# Binding a loop-rich surface of PemK

How can a small helical protein cover greasy side chains that lie among positive charges? This was the problem posed by a site on the growth inhibitor PemK, from Enterobacterales, where methionines and aromatic rings shared a surface of loops with arginines and lysines.

Target sequence: MSINFKPKVGQVLDCNYGVYPKDTNGCILDNIVDAHMPPEMVKRRLVIVLNGKLNGNSSIVVPLSTTLDEIKLKRGFHVQLDAGVIEDLKYFPPKTCWAKCDMVQTVSNRRLNKPMLAGRGWLSQCIPVNIITLIQQAILNSIKSSENLLM

Starting minibinder, 91 residues: SKEFEKHKKEFEKILKKLPISKKEYRQLIKLYEQVGYALEDEDYDELEKAFKKFVKAAEKAGMSDKKLDKIVDKIKKKVEKLMEERLAKQQ

All structures and effects here were computed, by modelling each complex and comparing the predicted interfaces, and none was measured. Each variant mutated the binder and was compared with the working design, the best up to that point.

## E48I + F51M

In binder helix 3, E48 formed a salt bridge with target K114 and touched W122, while F51 lay against target R120, G121 and W122. The variant was predicted to bind far more weakly. I48 kept the packing but could not pair charges, and M51 reached only W122. Either loss may have mattered.

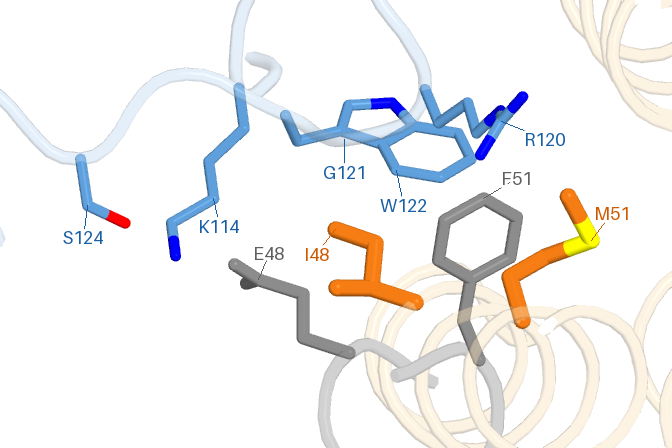
E48I + F51M near target K114, R120 and W122, with old side chains gray, new ones orange and target residues blue. Throughout, dashed lines are the polar contacts of just the one model drawn; some don't hold up in repeat predictions, and the text doesn't count them.

## D43Q + M83D

Binder loop residue D43 hydrogen-bonded to target N4, and M83 in helix 4 rested on target M1 and N113. These mutations were expected to reduce affinity sharply. The model could not place the binder reliably, leaving no contacts to explain the result.

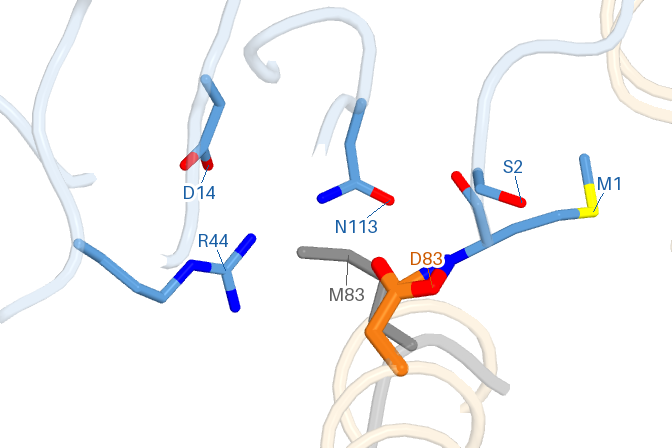
M83D beside target M1, R44 and N113.

## L82N + R86Q

In helix 4, L82 contacted target M1, and R86 sat near the like charge of target R110. Predicted binding was much worse. Q86 hydrogen-bonded to target S2, but N82 only grazed M1. Losing that nonpolar contact may have outweighed any relief of repulsion.

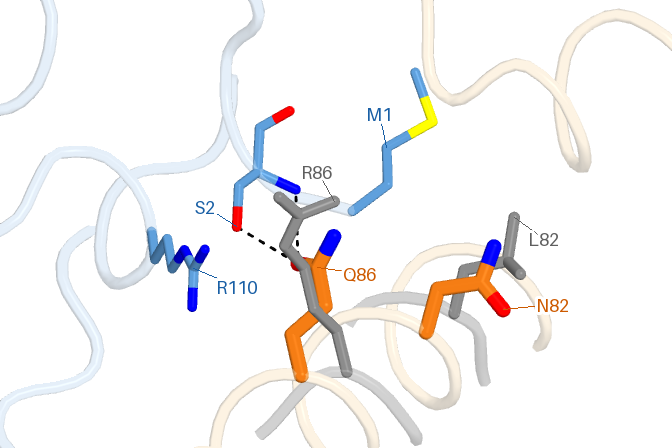
L82N + R86Q with target M1, S2 and R110.

## D43Y + L82F

Aromatic rings replaced D43, the partner of target N4, and L82, which leaned on target M1. The pair was predicted to weaken binding greatly. No dependable pose emerged, so crowding around the target's N terminus was only a possible explanation.

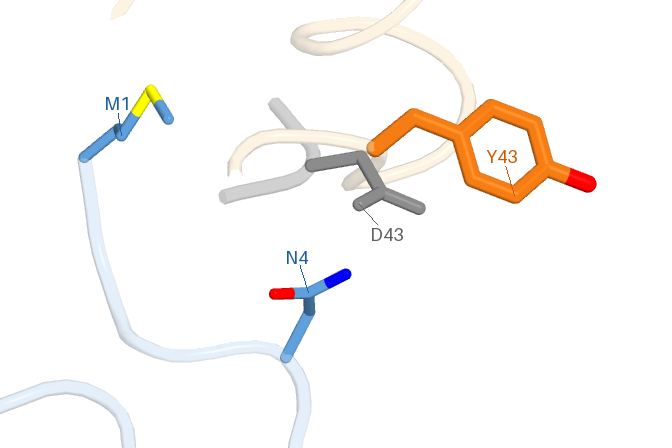
D43Y near target M1 and N4, with the variant overlaid on the earlier design's pose.

## E48F + L82Q

E48 paired with target K114 and touched W122, while L82 covered target M1. This variant was predicted to bind far worse, and its placement was uncertain. Phenylalanine could not form a salt bridge and glutamine was a polar substitute for leucine, but their effects could not be separated.

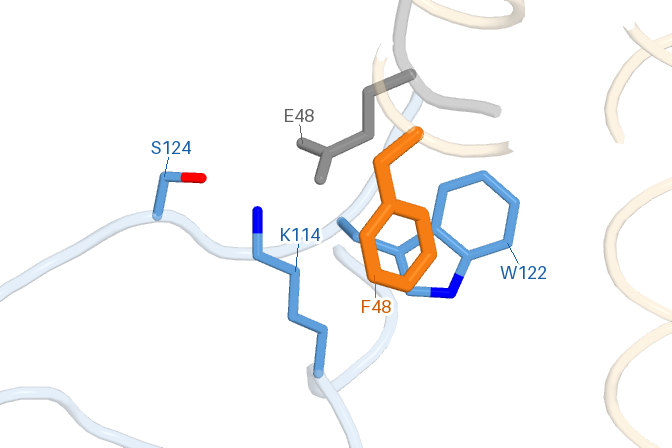
E48F beside target K114, W122 and S124.

## D65S + K76M

In helix 4, D65 formed a salt bridge with target R120. K76 lay against target M116 and hydrogen-bonded to the backbone of L117 and G119. A large drop in affinity was predicted. Both mutations removed charged groups, but without a trustworthy pose the cause remained open.

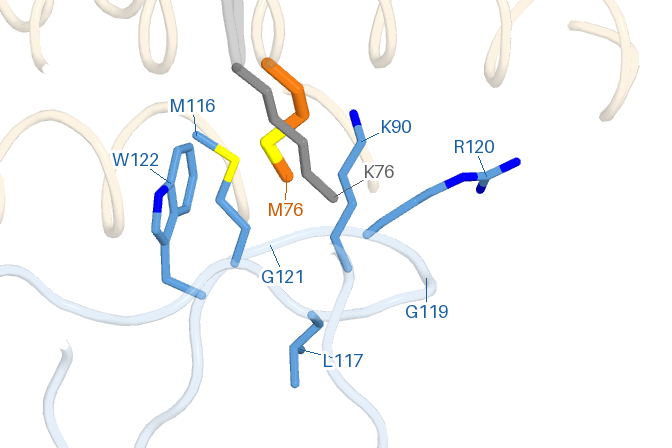
K76M among target M116, L117, G119 and W122.

## L39F + D43E

L39 in helix 2 just brushed target M1, and D43 bonded to target N4. The changes were expected to reduce affinity severely, and the model settled on no convincing arrangement. Keeping a negative charge at position 43 was not enough in this pairing. The starting sequence remained the working design.

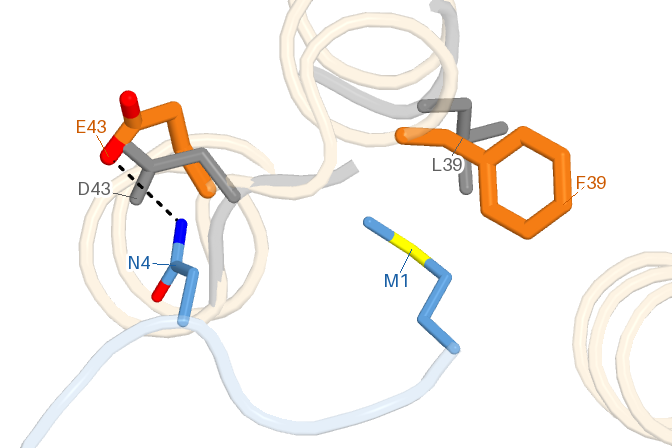
L39F + D43E near target M1 and N4.

## Y44Q + R86E

Y44 in helix 3 packed against target M1, S2, I3, F5 and K114, and hydrogen-bonded to the backbone of M1 and K114. R86 still faced target R110. The variant was predicted to bind more tightly and became the working design.

Q44 retained only the K114 contact, while E86 touched target M1 and hydrogen-bonded to the side chain and backbone of S2. Removing repulsion near R110 plausibly helped, although Q86 had offered similar changes alongside L82N without a net gain. Neither mutation was isolated, but the tyrosine's broad contacts appeared dispensable here.

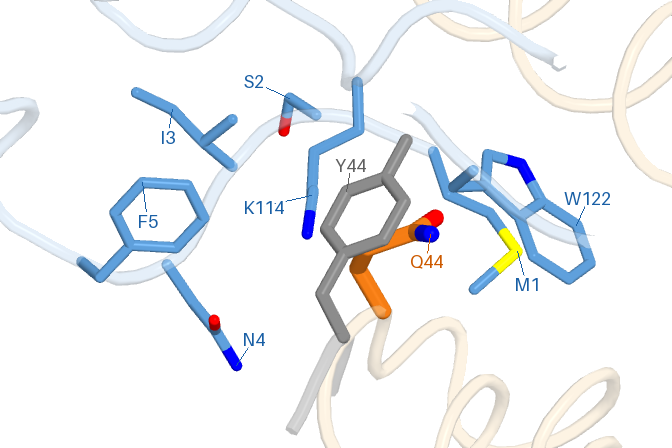
Y44Q beside target residues M1 to F5, K114 and W122.

## A38V + D43N

A38 in helix 2 lay at the fringe of target M1, and D43 still hydrogen-bonded to target N4. This pair was predicted to weaken binding. N43 preserved the bond, but V38 found no lasting partner, and binder V79 and L82 slipped off M1. Poorer coverage of that methionine may have been the cost.

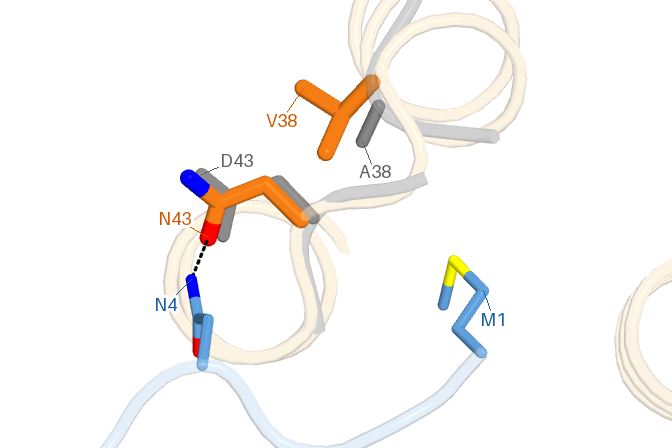
A38V + D43N with target M1 and N4.

## D43Y + L87Q

D43 bonded to target N4, and L87 in helix 4 rested on target N16. The variant was predicted to bind much more weakly. Q87 added a hydrogen bond to N16, but Y43 merely packed on N4. Binder V79 and L82 also left M1, and E86 lost its bond to the S2 backbone, suggesting a disturbed fit around the target's N terminus.

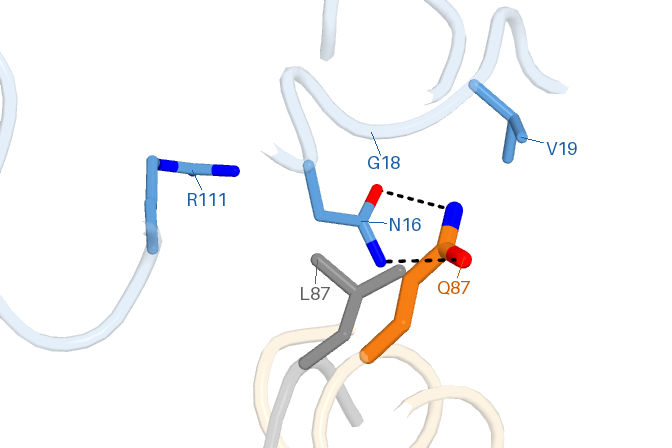
L87Q near target N16, V19 and R111.

## L47N + E59N

In helix 3, L47 touched target M1 and W122, while E59 formed a salt bridge with target R120. Affinity was expected to fall steeply, and no reliable pose was found. Giving up both a hydrophobic contact and a charge pair was a plausible cause.

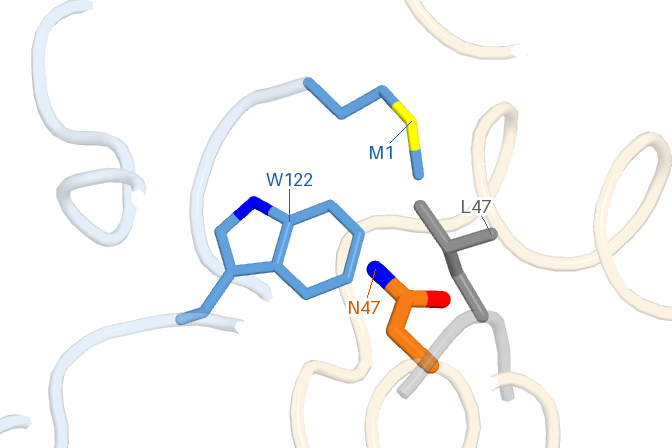
L47N between target M1 and W122, with the variant superimposed on the earlier design's pose.

## L68M + K76L

L68 in helix 4 lay along target R120. K76 now touched target K90 as well as M116, and still bonded to the L117 and G119 backbone. The variant was predicted to bind worse. M68 kept its contact, and L76 reached target W122 but could not make the hydrogen bonds. Binder E80 also lost its salt bridge to target R44. The added packing perhaps repaid too little.

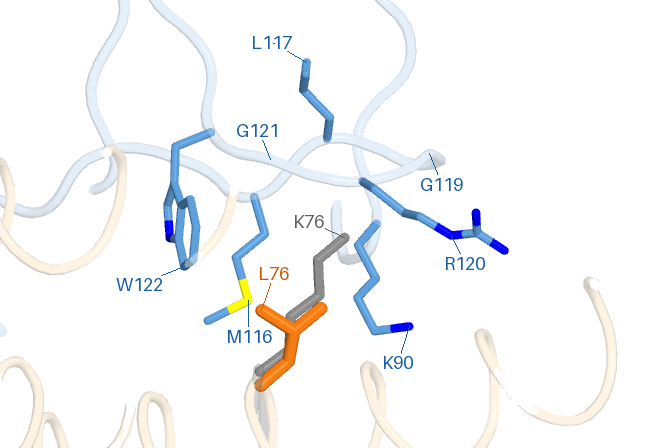
L68M + K76L, showing position 76 near target K90, M116 and W122.

## K76F + M83Q

K76 held the same target loop backbone, while M83 now touched only target N113. These mutations were expected to enhance affinity, and both were carried forward.

F76 packed on target K90, M116 and W122. Q83 contacted target M1 and N113 and hydrogen-bonded to R44, which again lost its bridge to binder E80. A broad ring may have filled the space better than leucine or methionine, but the gain could equally have come from Q83 giving R44 a new partner.

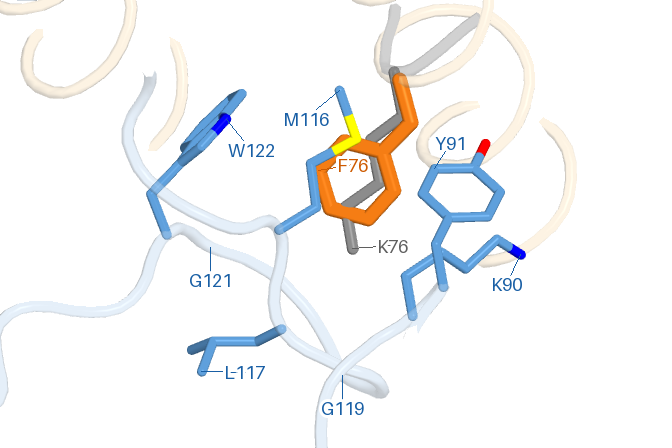
K76F among target K90, Y91, M116 and W122.

## F51L + D65S

F51 spanned target R120, G121 and W122, and D65 paired with R120. The variant was predicted to bind more weakly. L51 touched only W122, and S65 held R120 through a backbone hydrogen bond instead of a salt bridge. As with M51, the loss of the ring's reach may have contributed.

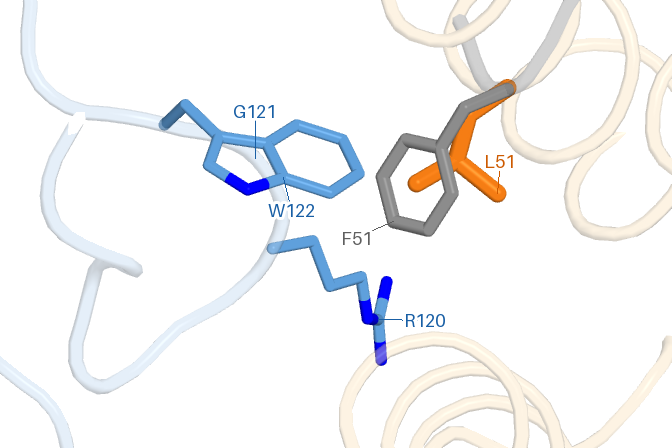
F51L beside target R120, G121 and W122.

## E80M + Q90N

In helix 4, E80 touched target Y91 but no longer bridged to R44, and binder Q90 scarcely reached target R110. The pair was predicted to strengthen binding and entered the working design.

M80 packed on target R44, Y91 and M116, while N90 lay against R110 and hydrogen-bonded to it. Binder V55 also met target R120. Replacing an unpaired charge with a flexible nonpolar chain probably suited this patch, though N90 may have shared the credit.

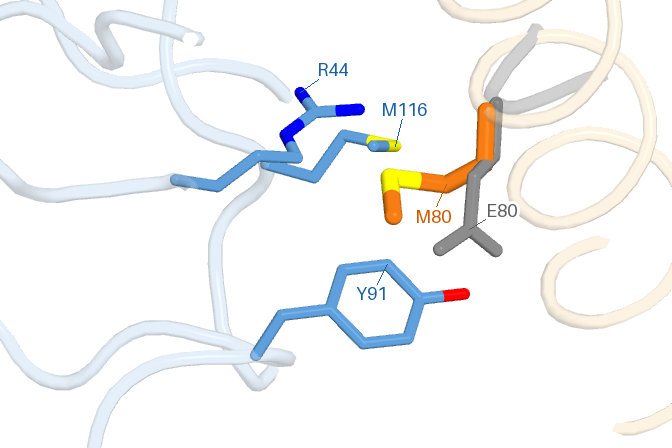
E80M with target R44, Y91 and M116.

## The resulting design

The best design combined Y44Q + K76F + E80M + M83Q + R86E + Q90N. It had a confidently modelled interface and was predicted to bind far more tightly than the start.

Final sequence: SKEFEKHKKEFEKILKKLPISKKEYRQLIKLYEQVGYALEDEDQDELEKAFKKFVKAAEKAGMSDKKLDKIVDKIFKKVMKLQEEELAKNQ

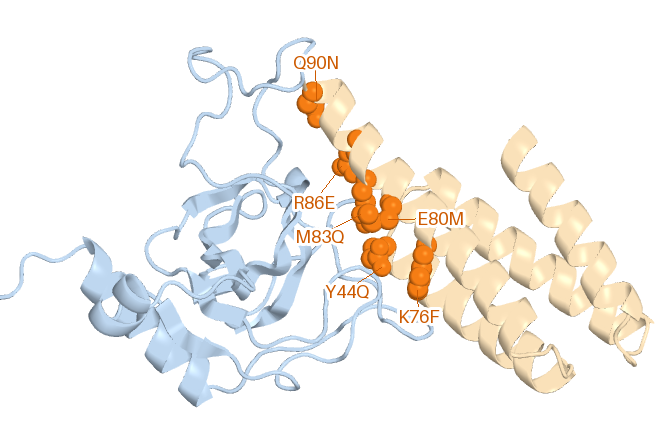
The whole final complex, with the target pale blue, the binder pale orange and the side chains that differ from the start as orange spheres.

## What this target wants from a binder

The predictions favored a hydrophobic core along binder helices 3 and 4. L47 covered target M1 and W122, the rings of F51 and F76 also met W122, and F76, V79 and M80 gathered around target M116.

Around that core they favored acidic partners for the target's positive charges: binder E48 for K114, D73 for K90, and E59, D65 and D69 for R120, with L68 and V72 packed along that arginine. Polar side chains completed the edge, with binder Q83 bonding to target R44, E86 to S2 and N90 to R110.

The predictions argued against a positive charge facing target R110, aliphatic substitutes for binder F51, and removing established salt bridges without compensation. Every variant that replaced binder D43 or L82 also fared worse, although neither residue made a clear contact in the final model. Because mutations always came in pairs, these preferences rested on combinations rather than on any residue tested alone.